Substitutions in a minibinder against HupF

The target was HupF, a hydrogenase assembly protein from Pseudomonadota. Its site was a largely hydrophobic helical surface, bordered by charged loops, short stretches of strand and the N-terminus.

Target sequence: MCLAHPMKVLSLEGPSSAICDHAGKAQRVDIAFIDELAPGDWVTVHLGIAREKVSEADARQITDALSALDMVRRGETDIDHLFADLVDREPPRPPVSGPRDES

Starting 90-residue binder: SERRKIRRILRRLRRRVRRLRRRGGDEEELDYIEDIIDELFERVDSVDAEEIRKMLEVIILLAIMLIYIEKGASAEQLQIYREEIERILQ

Modelled complex:
């Protein structure tokens, strides 16, 4: 897979290595580029290297988006539910969206 | 129709790009995303069903990139997604 995937840190093995959970499977991940990482944190991982620390909420959104991508690639034709959360059609609190609303 | 839904999604993504730009998001990355959004708007009325699937893939990748841009991700991190988008669009 050429894309980065969110993974949860399970344990640290030192300053440059962690064991992370990806879809229920433990993987060793290079964390040399991430500061202040702890078990329970989330990181995005590309080719075995942690690239960025992300919130759990963002990790969930990215994971859902990647699952949607896999479904579209397999020929999924019902697109409405795939995009409900991704495009943030009706947020709980308003983002700064400017004065013009699209409809 | 699928095309109307795609246009609606693209308008909402464009609004999110504008919001991030006002909050100081990376101008170069946001310009790239906006260029892709514009390209998809130009194509949406003239593409077949296979191309619609490709547009959906690109839209999902753009949404992921916007999450990263909000967090200040590096150009190298975003390049991962640019490369996949370019592969899909040729």

All structures and binding outcomes here were computed, not measured. Substitutions always refer to the binder, which faced the site with helices 1, 3 and 4.

1. K5N+R15K+R19M changed helix 1, where Lys5 formed a salt bridge with target Asp80 and neither arginine had a lasting contact. The variant was predicted to grip about as tightly as the starting design. Asn5 only grazed Asp80, suggesting that the bridge was dispensable.

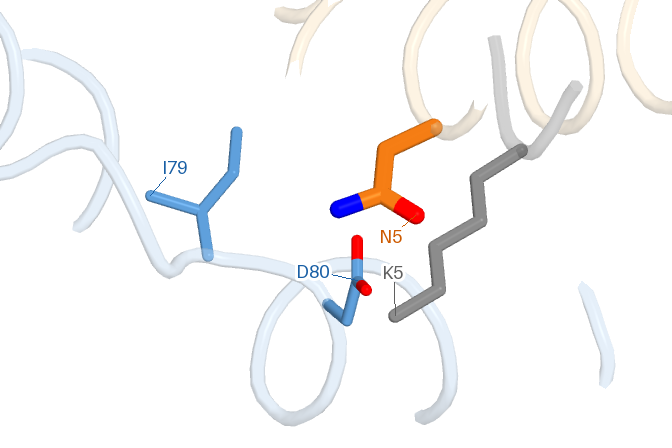
K5N near target Ile79 and Asp80, with the old side chain gray, the new one orange and target residues blue. Each close-up shows one of several predicted models, with close polar atoms joined by dashes; the text goes by what most predictions agree on, which may be fewer bonds.

2. R11L+R12Y+I80R replaced noncontacting Arg11, Arg12 against target Val87 and Asp88, and Ile80 against target Leu3 and His46. It was expected to equal the starting design in binding. Arg80 hydrogen-bonded to His46, a gain perhaps offset by repulsion from target Arg51.

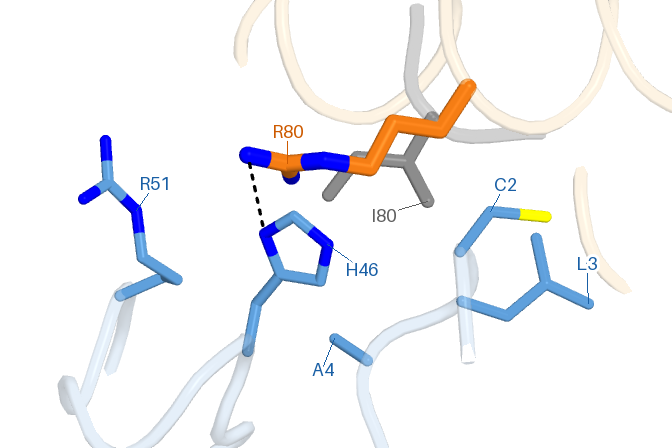
I80R near target Leu3, His46 and Arg51.

3. K5R+Q77N changed the lysine paired with target Asp80 and a helix 4 glutamine hydrogen-bonded to target Thr44. The design became a tighter binder in the prediction, and both substitutions were kept. Arg5 preserved the bridge, while the shorter Asn77 lay against target Arg51 and hydrogen-bonded to target Glu52. Either substitution could have been responsible.

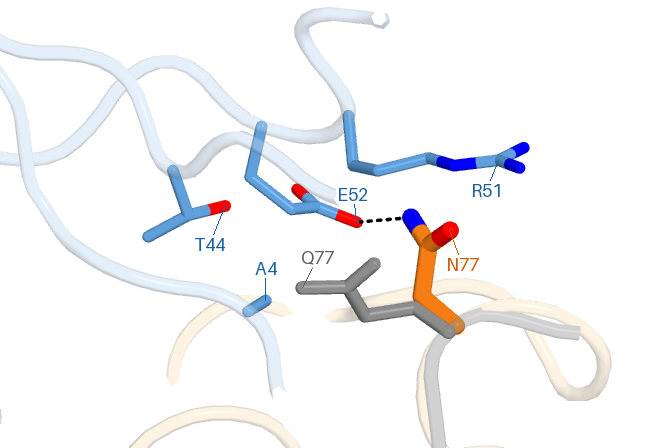
Q77N near target Thr44, Arg51 and Glu52.

4. I9V+R19K+I60W altered Ile9 against target Phe83 and Val87, Arg19, now paired with target Glu90, and helix 3's Ile60 among target Ala65, Ala68, Leu69 and Phe83. Computed affinity fell far below that of the best design so far. Trp60 reached target Leu82 but lost Leu69, and Lys19 made no bridge. The indole was probably too bulky for this patch.

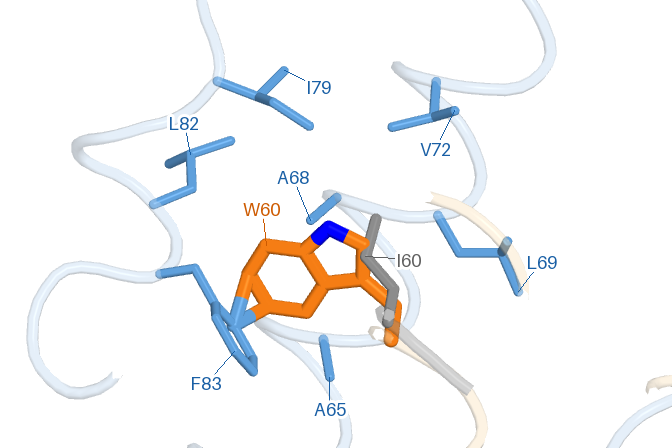
I60W among target Ala65, Ala68, Leu69 and Phe83.

5. E2M+A63K+A73S replaced noncontacting Glu2, Ala63 against target Leu86, and loop residue Ala73, which grazed target Glu52. The modelled complex was likely tighter than with variant 3, and all three were carried forward. Met2 met target Thr77, and Ser73 hydrogen-bonded to Glu52. Lys63 lay along target Phe83, bonding to the target's Leu82 backbone and Asp85. Lysine's hydrocarbon stem and charged tip plausibly suited this boundary between nonpolar and acidic surface.

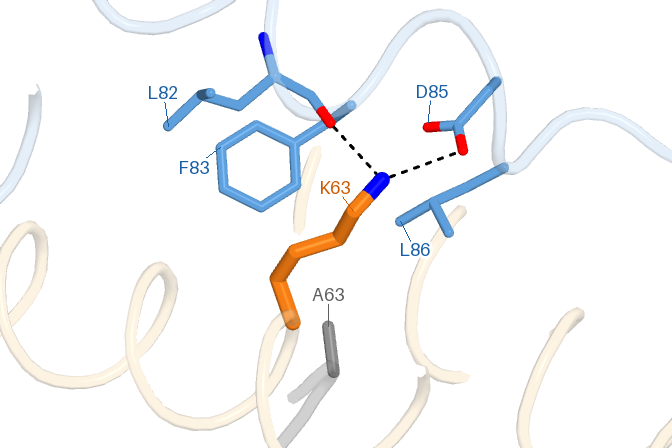
A63K near target Leu82, Phe83, Asp85 and Leu86.

6. L56F+I60S changed Leu56, against target Val72, Thr77 and Ile79, and Ile60, now among target Ala65, Ala68, Leu69, Ile79 and Leu82. The predicted grip was far looser than variant 5's. Phe56 reached target Phe83, but Ser60 retained only Leu69. A small polar residue probably left the hydrophobic patch underfilled.

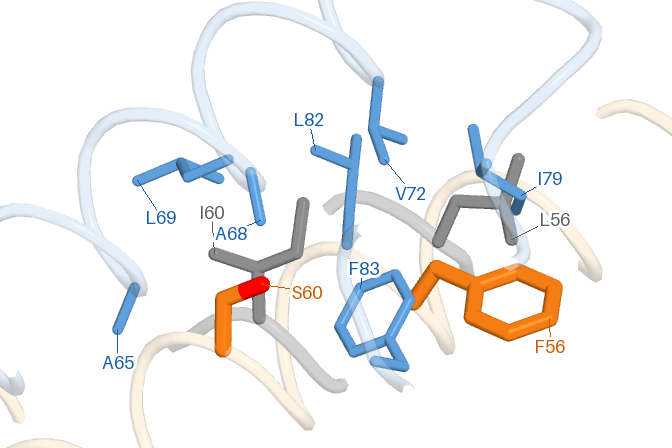
L56F+I60S near target Leu69, Val72, Ile79 and Phe83.

7. R53W+L56Y+I64D replaced Arg53 and Leu56, both touching target Val72, and Ile64, against target Ala65 and Leu66. Binding was expected to fall far short of variant 5's. No reliable binding geometry emerged, so contacts could not explain this, although burying aspartate against nonpolar residues is generally costly.

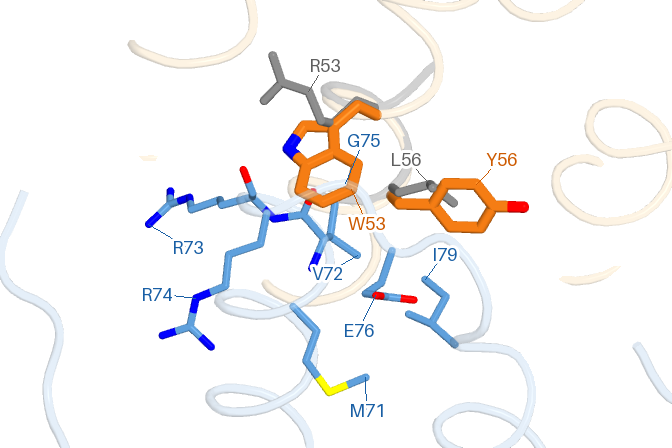
R53W+L56Y laid onto the earlier design's pose, near target Val72, Arg73 and Ile79.

8. I60L+Y68K changed Ile60 in the hydrophobic patch and Tyr68, against target Thr44, Glu52 and Ile62. Predicted binding was neither tighter nor weaker, so variant 5 stayed. Leu60 touched target Ala68, Leu69 and Phe83, and Lys68 paired with Glu52. Another branched aliphatic residue seemed acceptable at 60, unless the new bridge masked a loss.

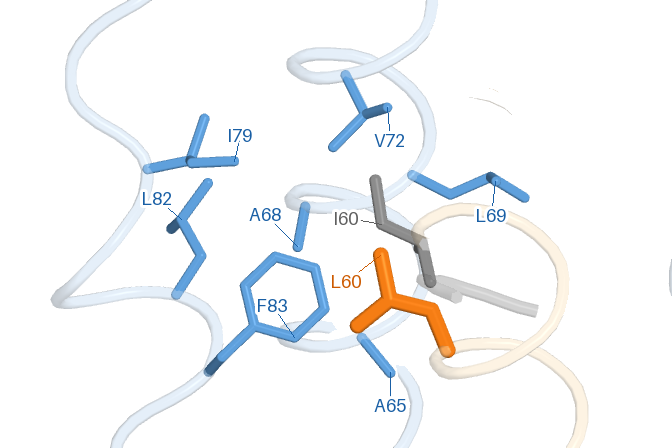
I60L among target Ala68, Leu69 and Phe83.

9. Y68A+K71H removed the same tyrosine along with Lys71, which engaged the target's Glu52, Val54 and Lys53 backbone. Computed affinity was on a par with variant 5's. Ala68 made no lasting contact, and His71 kept the lysine's contacts except the Glu52 salt bridge. Neither that bridge nor the tyrosine ring appeared essential.

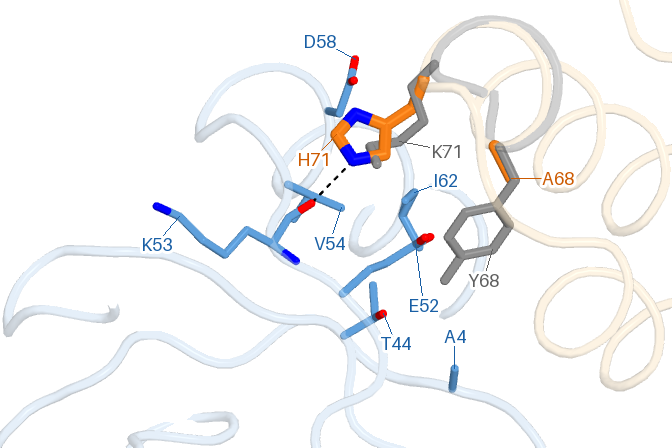
Y68A+K71H near target Glu52, Lys53, Val54 and Ile62.

10. L13K+E57N replaced Leu13, against target Phe83 and Leu86, and Glu57, which touched target Leu69 and paired with target Arg73. The modelled complex was likely looser than with variant 5. The binder shifted, Lys13 paired with target Asp88, and Asn57 kept only Leu69. The new bridge apparently could not repay the lost hydrophobic and Arg73 contacts.

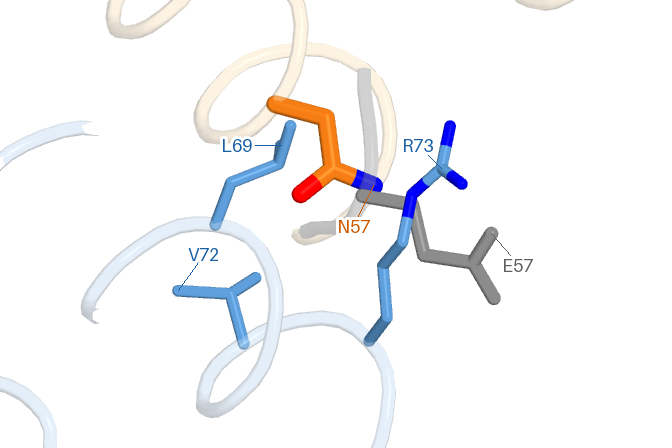
E57N near target Leu69, Val72 and Arg73.

11. M2N+R12D+I60M changed Met2 against target Thr77, Arg12 against the target's Leu86 and Phe83 backbone, and the central Ile60. The binder was predicted to hold more loosely than variant 5. Asp12 only skimmed the target near Asp88, possibly repelled by it, while Met60 gained Phe83 but lost target Ala65 and Ile79.

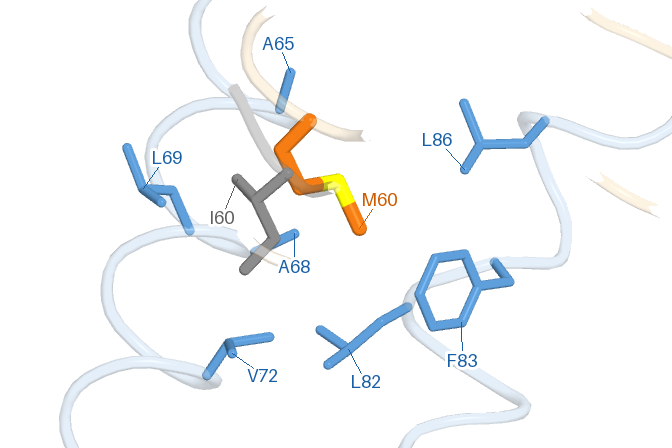
I60M near target Ala65, Leu69, Leu82 and Phe83.

12. R12N+I60M replaced the same arginine and isoleucine. The prediction showed a loss in affinity relative to variant 5. Asn12 hydrogen-bonded to the target's Leu86 backbone, and Met60 again missed target Ala65 and Ile79. Flexible methionine was the common suspect, though both variants also lacked Arg12.

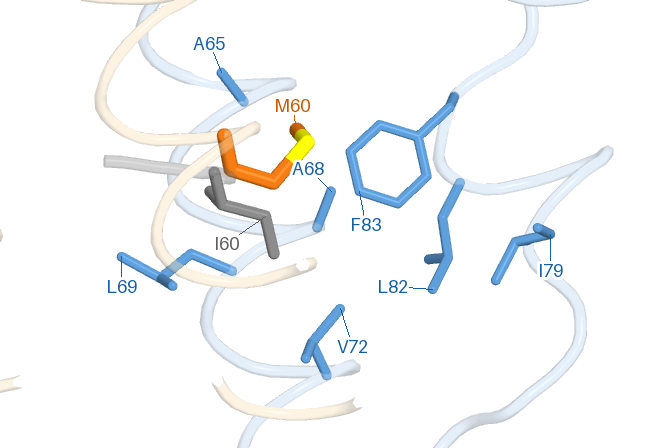
I60M near target Ala65, Ala68, Ile79 and Phe83.

13. R12L+Y68L replaced Arg12, beside target Phe83 and Leu86, and Tyr68, against target Thr44, Glu52 and Ile62. The design became a tighter predicted binder than variant 5, and both leucines were kept. Leu12 rested on target Leu86 and Val87, Leu68 touched Ile62, and binder Lys71 switched to target Asp58. Matching aliphatic side chains to aliphatic surface may have helped at either position.

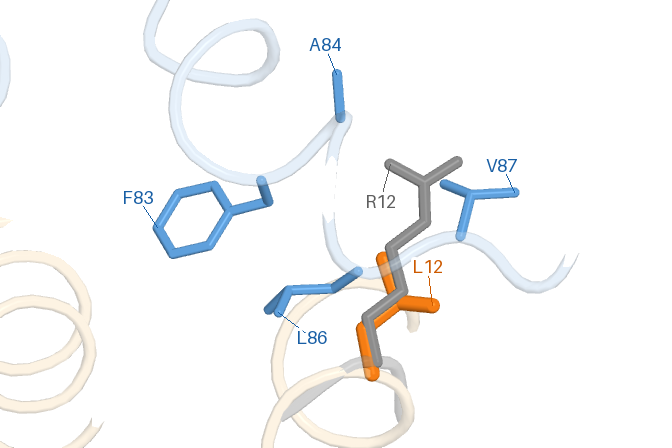
R12L near target Phe83, Leu86 and Val87.

14. E57D+I60M shortened the glutamate paired with target Arg73 and replaced Ile60 in the hydrophobic patch. Binding was expected to fall far short of variant 13's. Asp57 kept the salt bridge, whereas Met60 lost target Ala65, Ile79 and Leu82, making poorer central packing the likelier cause.

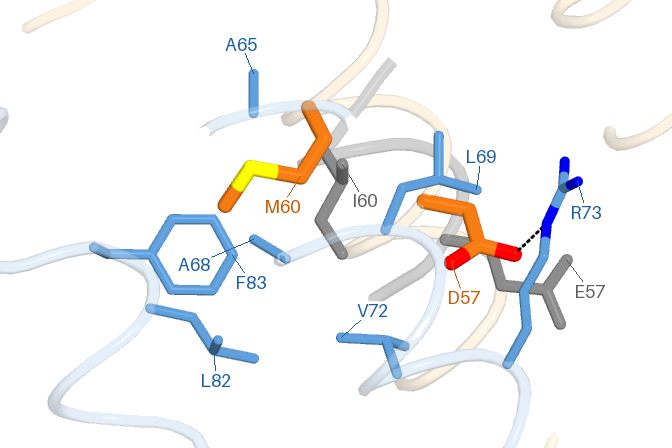
E57D+I60M near target Ala65, Leu69, Arg73 and Leu82.

15. R5Y+R16E+E57R changed Arg5, paired with target Asp78 and Asp80, Arg16 against target Leu86, and Glu57, paired with target Arg73. The modelled complex was likely about as tight as with variant 13, which stayed. Tyr5 hydrogen-bonded to Asp80, and Glu16 paired with target Arg89. Arg57 lay along target Leu69 and Val72, and these contacts together may have offset its repulsion from Arg73.

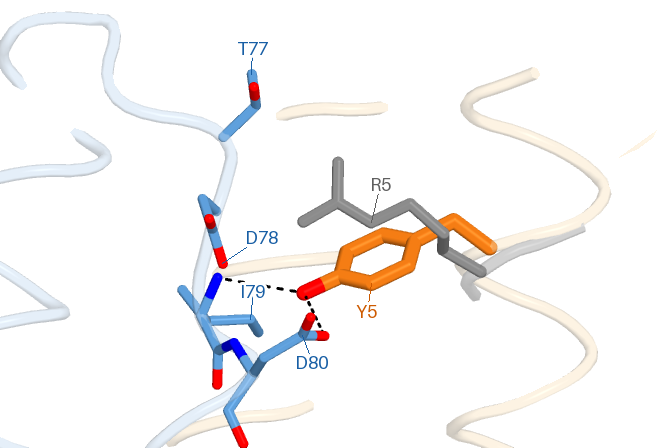
R5Y near target Asp78, Ile79 and Asp80.

16. L12P+N77G+E84W replaced Leu12 on target Leu86 and Val87, Asn77, bonded to target Arg51 and Glu52, and Glu84, touching target Leu3 and paired with target Arg73. The predicted grip was far looser than variant 13's. Trp84 covered the target's N-terminus, but the bridge and the asparagine's hydrogen bonds vanished. Proline and glycine may also have destabilized their helices.

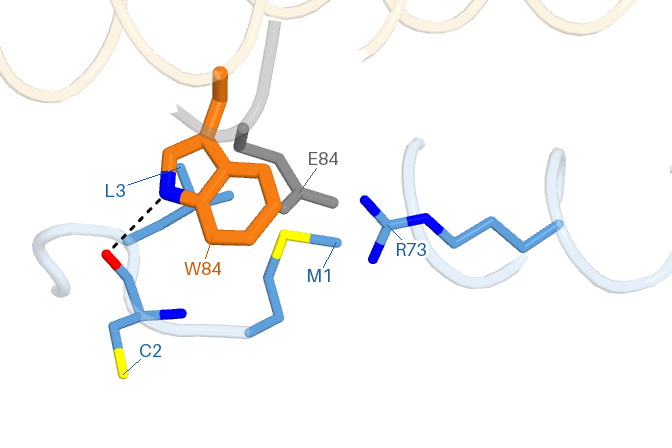
E84W near target Met1, Cys2, Leu3 and Arg73.

17. E57F+S73V+Y81I changed the partners of target Arg73 and Glu52, plus Tyr81, which touched target Leu3 and hydrogen-bonded to the target's Ala4 backbone. Binding was expected to trail variant 13's by a wide margin. Phe57 reached target Met1 and Val72, but Val73 and Ile81 scarcely met the target. Losing polar bonds at all three positions probably outweighed the added packing.

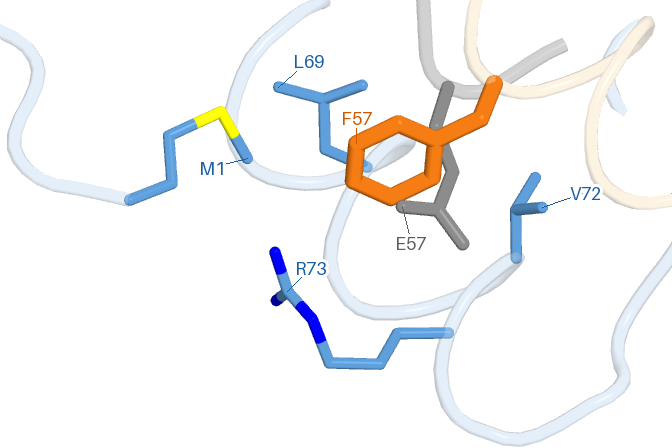
E57F near target Met1, Leu69, Val72 and Arg73.

18. L56I+L61F+R87E altered Leu56 against target Val72, Thr77 and Ile79, Leu61 against target Leu3, and Arg87 near target Arg73. The design became a weaker predicted binder than variant 13, despite losing a like-charge pairing. Ile56 lost Thr77 and Phe61 gained target Leu69, while binder Ile80 and Tyr81 left Leu3 and binder Glu84 lost its bridge. The larger ring may have nudged helix 4 away.

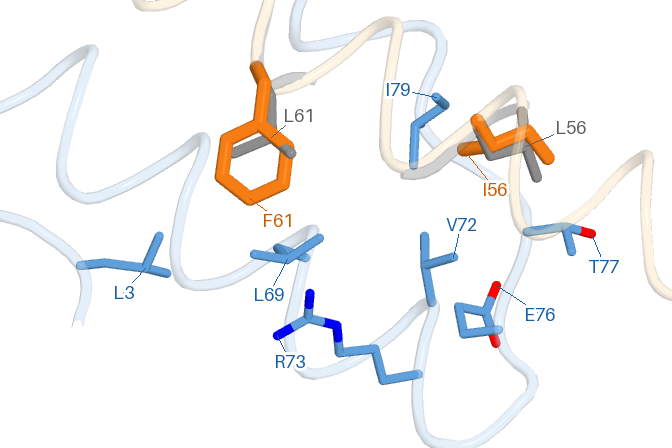
L56I+L61F near target Leu3, Leu69, Val72 and Thr77.

The best design overall was variant 13, carrying E2M+K5R+R12L+A63K+Y68L+A73S+Q77N. It had a confidently modelled interface and was predicted to bind far better than the start.

Final sequence: SMRRRIRRILRLLRRRVRRLRRRGGDEEELDYIEDIIDELFERVDSVDAEEIRKMLEVIILLKIMLILIEKGSSAENLQIYREEIERILQ

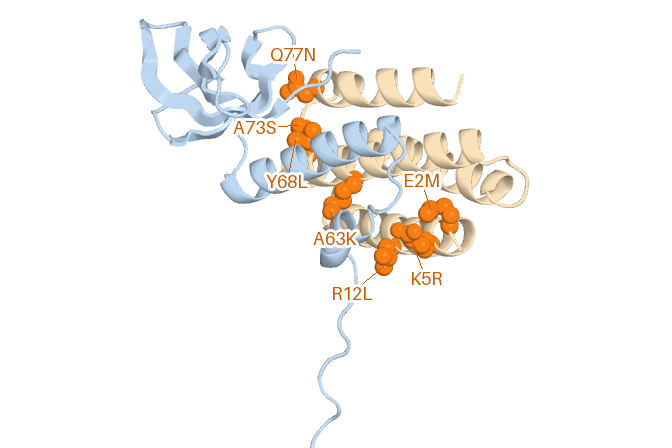
The final complex, with the target pale blue, the binder pale orange and side chains that differ from the start as orange spheres.

The predictions favored an aliphatic core on binder helix 3: Ile60 against target Ala65, Ala68, Leu69, Ile79 and Leu82, flanked by binder Leu56, Leu61, Ile64 and Leu68. On helix 1, they favored Ile9, Leu12 and Leu13 over the target's Phe83, Leu86 and Val87.

Around that core, they favored complementary polar groups: binder Arg5, Lys63 and Lys71 facing target aspartates, Ser73 and Asn77 bonding to target Glu52, Tyr81 at the target's N-terminus, and Glu57 and Glu84 facing target Arg73. Some salt bridges could be traded without a predicted cost.

Because substitutions always came in groups, individual effects remained inferences. On that evidence, the predictions favored avoiding tryptophan, serine or methionine at binder position 60, charge at 13 or 64, added bulk at 61, and proline or glycine in the contacting helices.